The target is a lipocalin-like domain-containing protein from Flavobacteriaceae.

Target sequence: MKYYLIIACISFLTLTNCSLGDVDNSEPQVIRVLWHLKNVSGGVAGVDNDFNSGVIVWEFKDATSTLTVSNNNSNAAIEDGLNSGTYTYSIDDNSTGNDDYISIGPNEFGSIAITSNGNQLIIDQNKTSTGPAADGYIYTFDKSIIVEN

Starting minibinder sequence: DEEIRRAFREFLRQEGIPARSEPRRYISAFERFRRFLERQGISARRELRLHLLFDELFEYFYYDEEFEERFQ

Predicted complex (target, then binder):
């Protein structure tokens, strides 16, 4: 019995009696790390398009190496990354250079980096594992951490 | 990965954050742990994976019965 849980008396009571109400299918408290696409810039046309939070959301699952995309953008005329779906991803972080690279499926998608004190993810298609490019897009994401259960 | 998990487990132990603590305690602890790693000069590449997999890292320690027993 874990007695230094005494400051959480409610948790102790639920542990002792939770088999009747809470423990049958112990629902974990889930923290989700969501990346909201906020901006796409570049490409041949030199776009600079903003998106509201929640419209396009990426979620990585390292245990299964999957990326889940929820894309609710209705404007087919603007570059918005990936359509809704689940993708296999991998990150090449064994290079001797300073950059990491994300691949989606079999194809390198761009360099990947965390900025803004951990709150922003940038994928840059003009920084490739084989050198710089010019016609790629730069995707900028903001982080949100959600508690769900 | 394994080295980072051991380091974060020890950090949680030192901060007095047992298994099944409120999720916001883990979020706050993770931010302090990340700053600690920065001050120690530890690779930014390991930091990238920490941010991408934090939800799985949380689940690992929230439900870690071995970790919980050590707090006994």
């Amino acid at each position: 019995m874990k007695y230094y849980l005494i400051i959480a008396c409610i948790s102790f009571l639920t542990l002792t009696n939770c088999s009747l109400g809470d423990v049958d299918n112990s629902e974990p408290q889930v923290i989700r790390v969501l990346w909201h696409l906020k901006n796409v810039s570049g490409g041949v046309a030199g776009v600079d398009n903003d998106f509201n939070s929640g419209v396009i959301v990426w979620e990585f699952k390292d245990a299964t190496s999957t990326l889940t995309v929820s894309n609710n953008n209705s404007n087919a005329a603007i570059e918005d990354g990936l359509n809704s779906g689940t993708y296999t991803y991998s990150i090449d972080d064994n290079s001797t250079g300073n950059d990491d690279y994300i691949s989606i499926g079999p194809n390198e998608f761009g360099s990947i980096a965390i900025t803004s004190n951990g709150n922003q993810l940038i994928i840059d298609q003009n920084k490739t594992s084989t050198g710089p490019a010019a016609d790629g897009y730069i995707y900028t994401f903001d982080k949100s951490i959600i508690v769900e259960n | 990965d394994e080295e980072i998990r051991r380091a974060f487990r020890e950090f949680l132990r030192q901060e007095g954050i047992p298994a099944r603590s409120e999720p916001r305690r883990y979020i706050s602890a993770f931010e302090r742990f990340r700053r600690f790693l920065e001050r120690q000069g530890i690779s930014a590449r390991r930091e990238l994976r920490l941010h991408l997999l934090f939800d799985e890292l949380f689940e690992y320690f929230y439900y870690d019965e071995e970790f919980e027993e050590r707090f006994q």

All structures here are computed, and every effect on binding is a prediction from the modelled interface, not a measurement.

The first variant changes the binder's R to L at position 49, E to K at 56, Y to H at 62 and F to L at 71. In helix 3, R49 forms salt bridges with the target's D62 and D93, E56 hydrogen-bonds to the backbone of its D62 and A63, and Y62 rests against its Q29. The loop residue F71 has no lasting contact. Once these changes are made, the predicted interaction is severely undermined. The binder has no reliable placement, and no single change can be blamed.

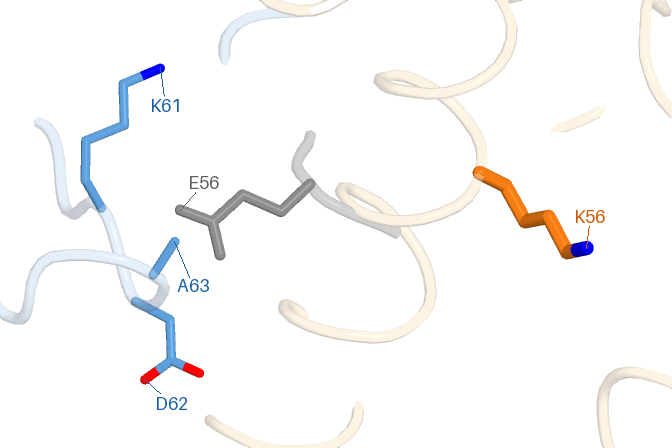
E to K at position 56, overlaid on the earlier pose, with the old side chain gray, the new one orange and the target's K61, D62 and A63 blue. In every panel, a dashed line is a polar contact in that particular model; only those that persist from model to model count as bonds in the text.

Next is R to D at position 34 in helix 2, where the arginine hydrogen-bonds to the backbone of the target's loop residue N117. The predicted effect on binding is favorable, making this the best design so far. D34 only grazes N117. The binder shifts, bringing its L48 against the target's A113 and parting its E31 from the target's K143. The gain may come from this repositioning.

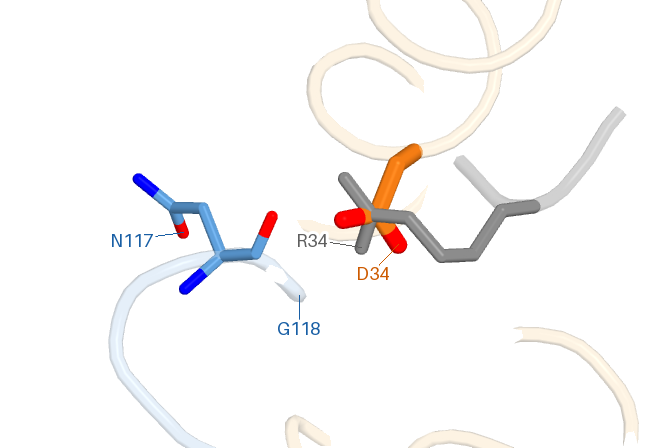
R to D at position 34, with the target's N117 and G118.

With D34 kept, a variant tries R to M at position 49. The arginine pairs with the target's D93 and hydrogen-bonds to the backbone of its I91. Predicted affinity falls far below that of the best design so far, and the pose becomes uncertain. Methionine is long but uncharged, so it probably cannot replace arginine among these acidic target residues.

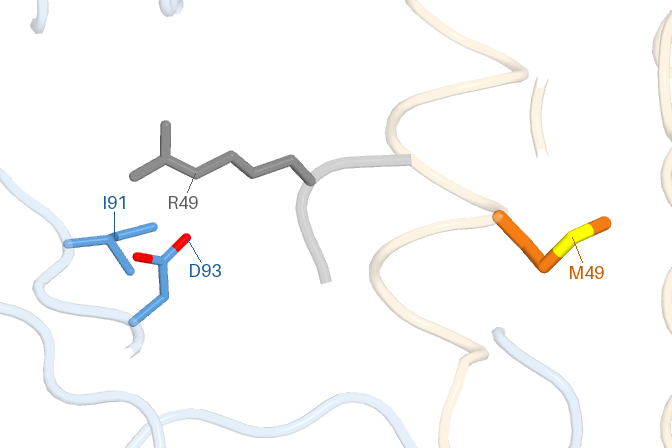
R to M at position 49, overlaid on the earlier pose, with the target's I91 and D93.

R to K at position 24 alters a helix 2 residue with no consistent target contact. Once it is made, the modelled interaction stays about the same, and the change is not kept. The binder's F54 gains contact with the target's V33, but K24 itself stays unengaged, which likely explains the indifference.

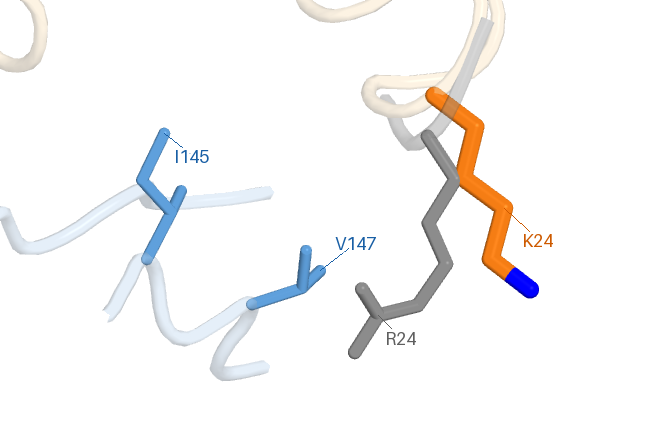
R to K at position 24, with the target's I145 and V147.

Another variant combines E to D at position 56 with F to Y at 58. E56 bonds to the backbone of the target's D62 and A63, while F58 lies against its Q29 and I31. The computed effect on binding is unfavorable, and the pair is dropped. Without a dependable pose, the effects of the shorter acid and the added hydroxyl cannot be separated.

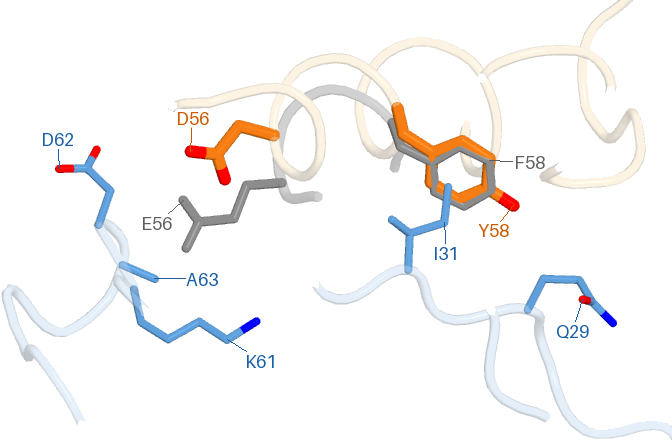
E to D at position 56 and F to Y at 58, overlaid on the earlier pose, with the target's Q29, I31, K61, D62 and A63.

F to Y at position 58 is then paired with L to Y at 48. That helix 3 leucine sits against the target's strand residues I91, D100, I112, A113 and I114. Expected affinity stands far below that of the best design so far. No clear pose emerges. A tyrosine might crowd the largely hydrophobic patch around binder position 48, though either change could be responsible.

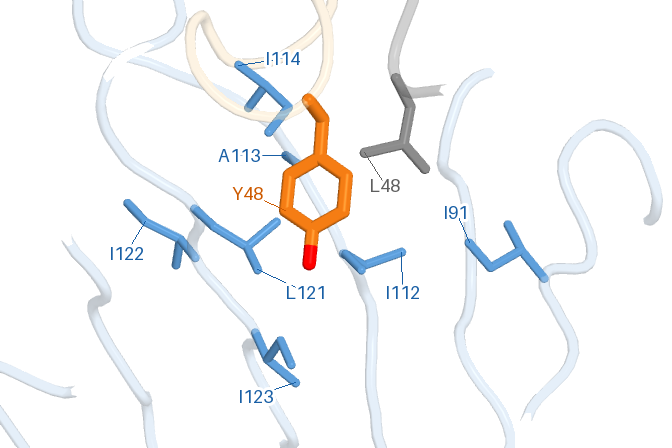
L to Y at position 48, overlaid on the earlier pose, with target residues including I91, I112, A113 and I114.

Y to F at position 62 removes the hydroxyl from a ring that leans on the target's Q29. With this change, the predicted interaction is weakened. F62 hardly reaches Q29, and the binder's L48 and L53 lose the target's A113 and F60, respectively. Tyrosine's polar tip may suit the neighboring glutamine better than a bare ring does.

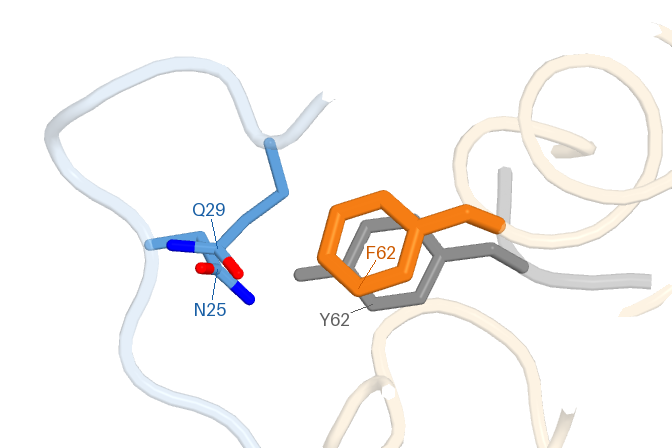
Y to F at position 62, with the target's N25 and Q29.

One variant alters helix 3 with L to Q at position 48, R to Q at 49, L to M at 52 and Y to E at 63. L48 covers the patch around the target's I112, R49 pairs with its D93, L52 nestles against its W35, F60 and L121, and Y63 bonds to the backbone of its Q29. The predicted effect on binding is strongly unfavorable, and the binder finds no settled position. Losing hydrophobic packing and a positive charge together is a plausible cause.

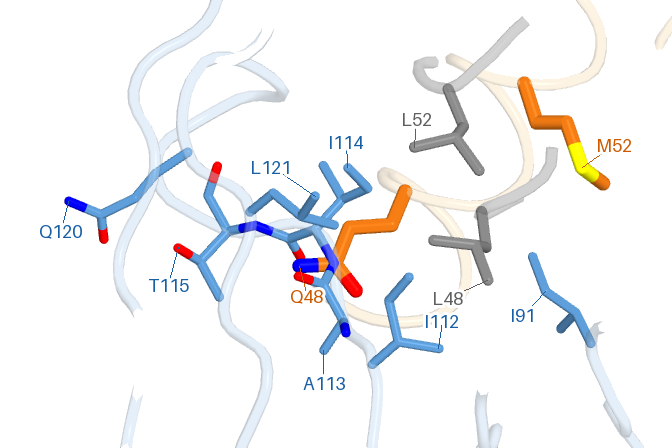
L to Q at position 48 and L to M at 52, overlaid on the earlier pose, with target residues including I91, I112, I114 and L121.

R to K at position 24 returns alongside D to E at 55. R24 is not engaged, while D55 in helix 3 touches the target's I31 and V33, close to the like charge of its E59. Predicted affinity rises above that of the best design so far, and both changes are carried forward. E55 hydrogen-bonds to the backbone of the target's V33, packs against its R32 and forms a salt bridge with its K61. Since K24 alone makes little difference, glutamate's longer reach is the likely source of the gain.

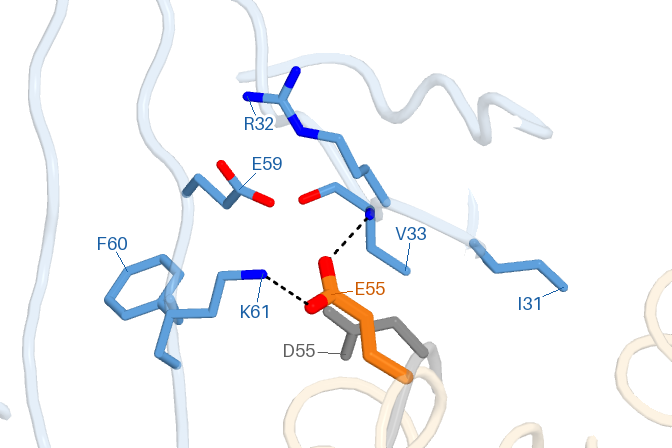
D to E at position 55, with target residues including R32, V33, E59 and K61.

F to Y at position 58 is now tried alone, where the phenylalanine lies along the target's Q29, V30 and I31. Once it is made, the modelled interaction is badly undermined, with no trustworthy pose. The hydroxyl may be hard to accommodate in this particular design, but the contacts do not show why.

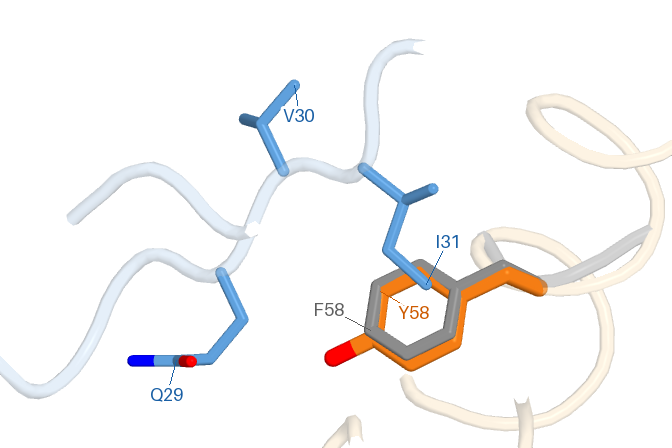
F to Y at position 58, overlaid on the earlier pose, with the target's Q29, V30 and I31.

The next variant has P to Q at position 23 and F to W at 54. P23 in helix 2 touches the target's Q29 and V147, and F54 in helix 3 sits on its I31, V33 and I145. The expected effect on binding is very unfavorable. The binder's placement is unresolved. Tryptophan could be too bulky for that hydrophobic strand surface, or removing the proline could disturb helix 2.

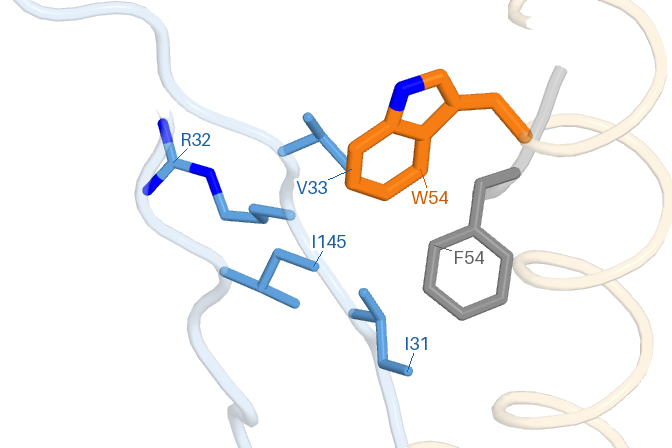
F to W at position 54, overlaid on the earlier pose, with the target's I31, R32, V33 and I145.

E to R at position 47 reverses the charge of a helix 3 residue that just brushes the target's I114 and G118. Computed affinity stands above that of the best design so far, so R47 stays. It hydrogen-bonds to the backbone of the target's S116, and the pose shifts so that the binder's A44 meets the target's I114 and its R45 meets the target's N98 and D99. A long hydrogen-bond donor seems useful here, perhaps partly through that shift.

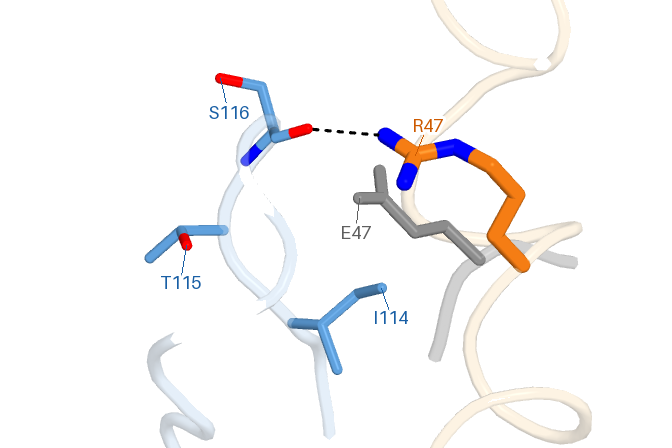
E to R at position 47, with the old binder overlaid on the new pose and the target's I114, T115 and S116.

F to Y at position 54 adds a hydroxyl to the ring resting on the target's I31, V33 and I145. With it, the predicted interaction is greatly weakened. Y54 keeps I31 and V33 but loses I145. A polar group is probably unwelcome among these hydrocarbon side chains.

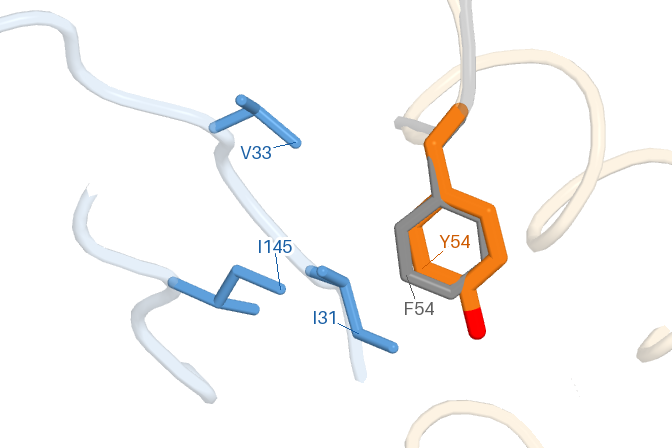
F to Y at position 54, with the target's I31, V33 and I145.

R to K at position 45 alters a helix 3 residue that hydrogen-bonds to the backbone of the target's S95, G97 and D99 and forms a salt bridge with its D100. The modelled effect on binding is unfavorable. K45 keeps the salt bridge and the bonds to S95 and G97, but lets go of D99 as the pose shifts. Charge alone appears insufficient, since arginine's broad tip can engage more of this loop.

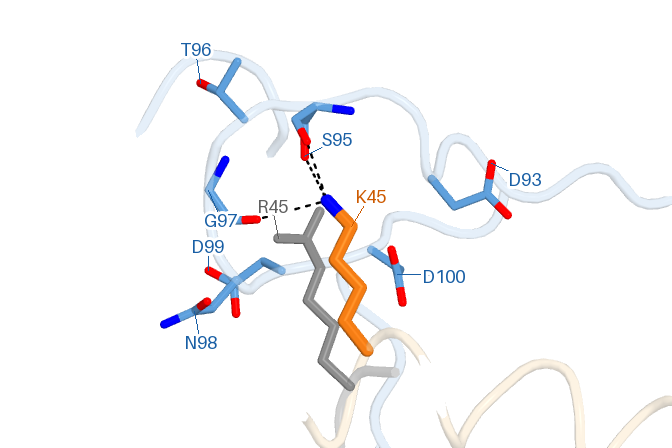
R to K at position 45, with the target's S95, G97, N98, D99 and D100 among those drawn.

R to E at position 45 puts an acid in place of the same loop-binding arginine. Predicted affinity is below that of the best design so far. E45 touches the target's N98 but lacks the backbone bonds and salt bridge, and it sits near the negative D99. The binder moves, and its R49 loses the target's D93. Both variants suggest that this acidic loop prefers arginine.

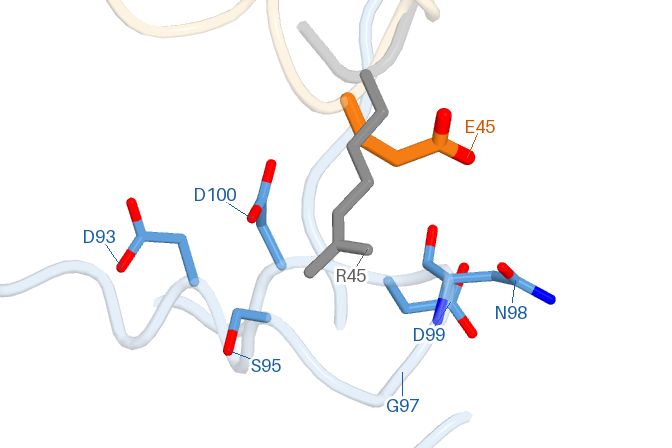
R to E at position 45, with target residues including N98, D99 and D100.

Another helix 3 variant brings A to E at position 44, L to W at 48, F to M at 54 and E to A at 55. A44 touches the target's I114, L48 its D100 and I112, and F54 its I31, V33 and I145, while E55 bonds to the backbone of its V33. Once these are made, the predicted interaction is severely undermined. W48 adds contacts, including a hydrogen bond to the target's D100, but E44 only skims the surface, M54 loses I31 and A55 loses the backbone bond. These losses may outweigh any gain, though none is tested separately.

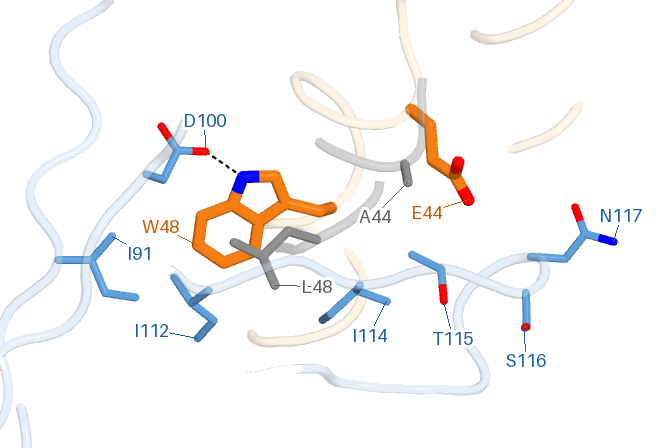
L to W at position 48 and A to E at 44, with target residues including I91, D100, I112 and I114.

E to D at position 56 is tried alone. The glutamate now touches the target's K61 and bonds to the backbone of its D62. The computed effect on binding is favorable, and D56 joins the best design so far. It bonds to the backbone of both D62 and A63, and the binder's L52 gains the target's I112. The shorter acid seems to fit this loop better in the current pose. Its earlier poor showing may reflect the accompanying Y58 or the different background.

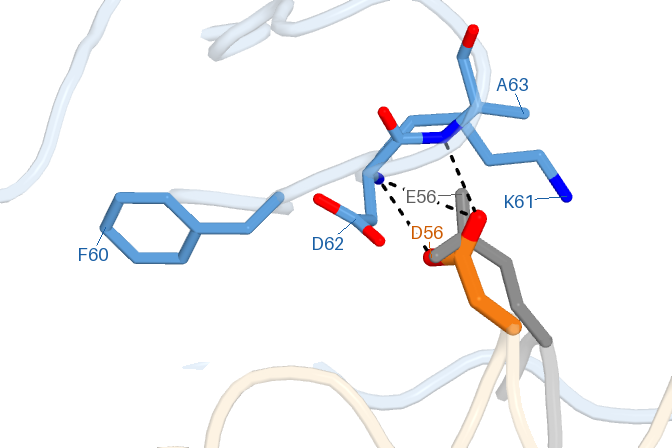
E to D at position 56, with the target's F60, K61, D62 and A63.

A further variant makes R to Y at position 5, F to L at 30, F to Y at 58 and E to S at 66. R5 in helix 1 and E66 in a loop have no regular target contact, F30 in helix 2 grazes the target's K143, and F58 lies on its V30 and I31. Predicted affinity exceeds that of the best design so far, and all are kept. Y5, L30 and S66 remain essentially unengaged, and Y58 touches I31. The binder's E31 and D34 gain hydrogen bonds to the target's N119 and N117, respectively, while its R47, R49 and H51 lose backbone bonds. No single change can take the credit, and the acceptance of Y58 suggests that its effect depends on the surrounding sequence.

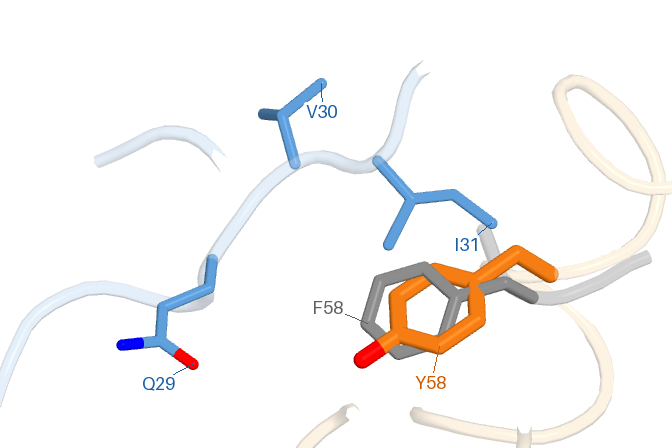
F to Y at position 58, with the target's Q29, V30 and I31.

This is the best design overall, with a confidently modelled interface and far better predicted binding than the start. It carries Y5, K24, L30, D34, R47, E55, D56, Y58 and S66.

Final sequence: DEEIYRAFREFLRQEGIPARSEPKRYISALERFDRFLERQGISARRRLRLHLLFEDLYEYFYYDESFEERFQ

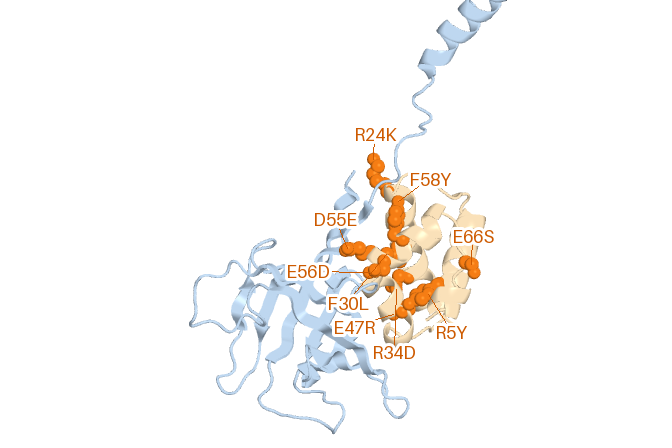
The final complex, with the target pale blue, the binder pale orange and side chains that differ from the start as orange spheres.

The predictions favor a binder whose helix 3 lays hydrophobic side chains on the target's strands: L48 near the target's I112, L52 on its F60 and L121, and F54 on its I31 and V33. Around these, they favor arginine at binder positions 45 and 49, facing the acidic region around the target's D100. They also favor glutamate at 55 and aspartate at 56, which bond to the backbone of the target's V33 and of its D62 and A63, respectively. Aspartate at binder position 34, arginine at 47 and tyrosine at 62 are preferred too, although their contacts vary with the design.

The predictions argue against replacing the binder's R45 or R49, adding a hydroxyl at 54 or removing the one at 62. Bulkier or polar residues at 48 fare poorly, but are only tested alongside other changes. Tyrosine at binder position 58 calls for caution, as it is strongly disfavored in one background and tolerated in another.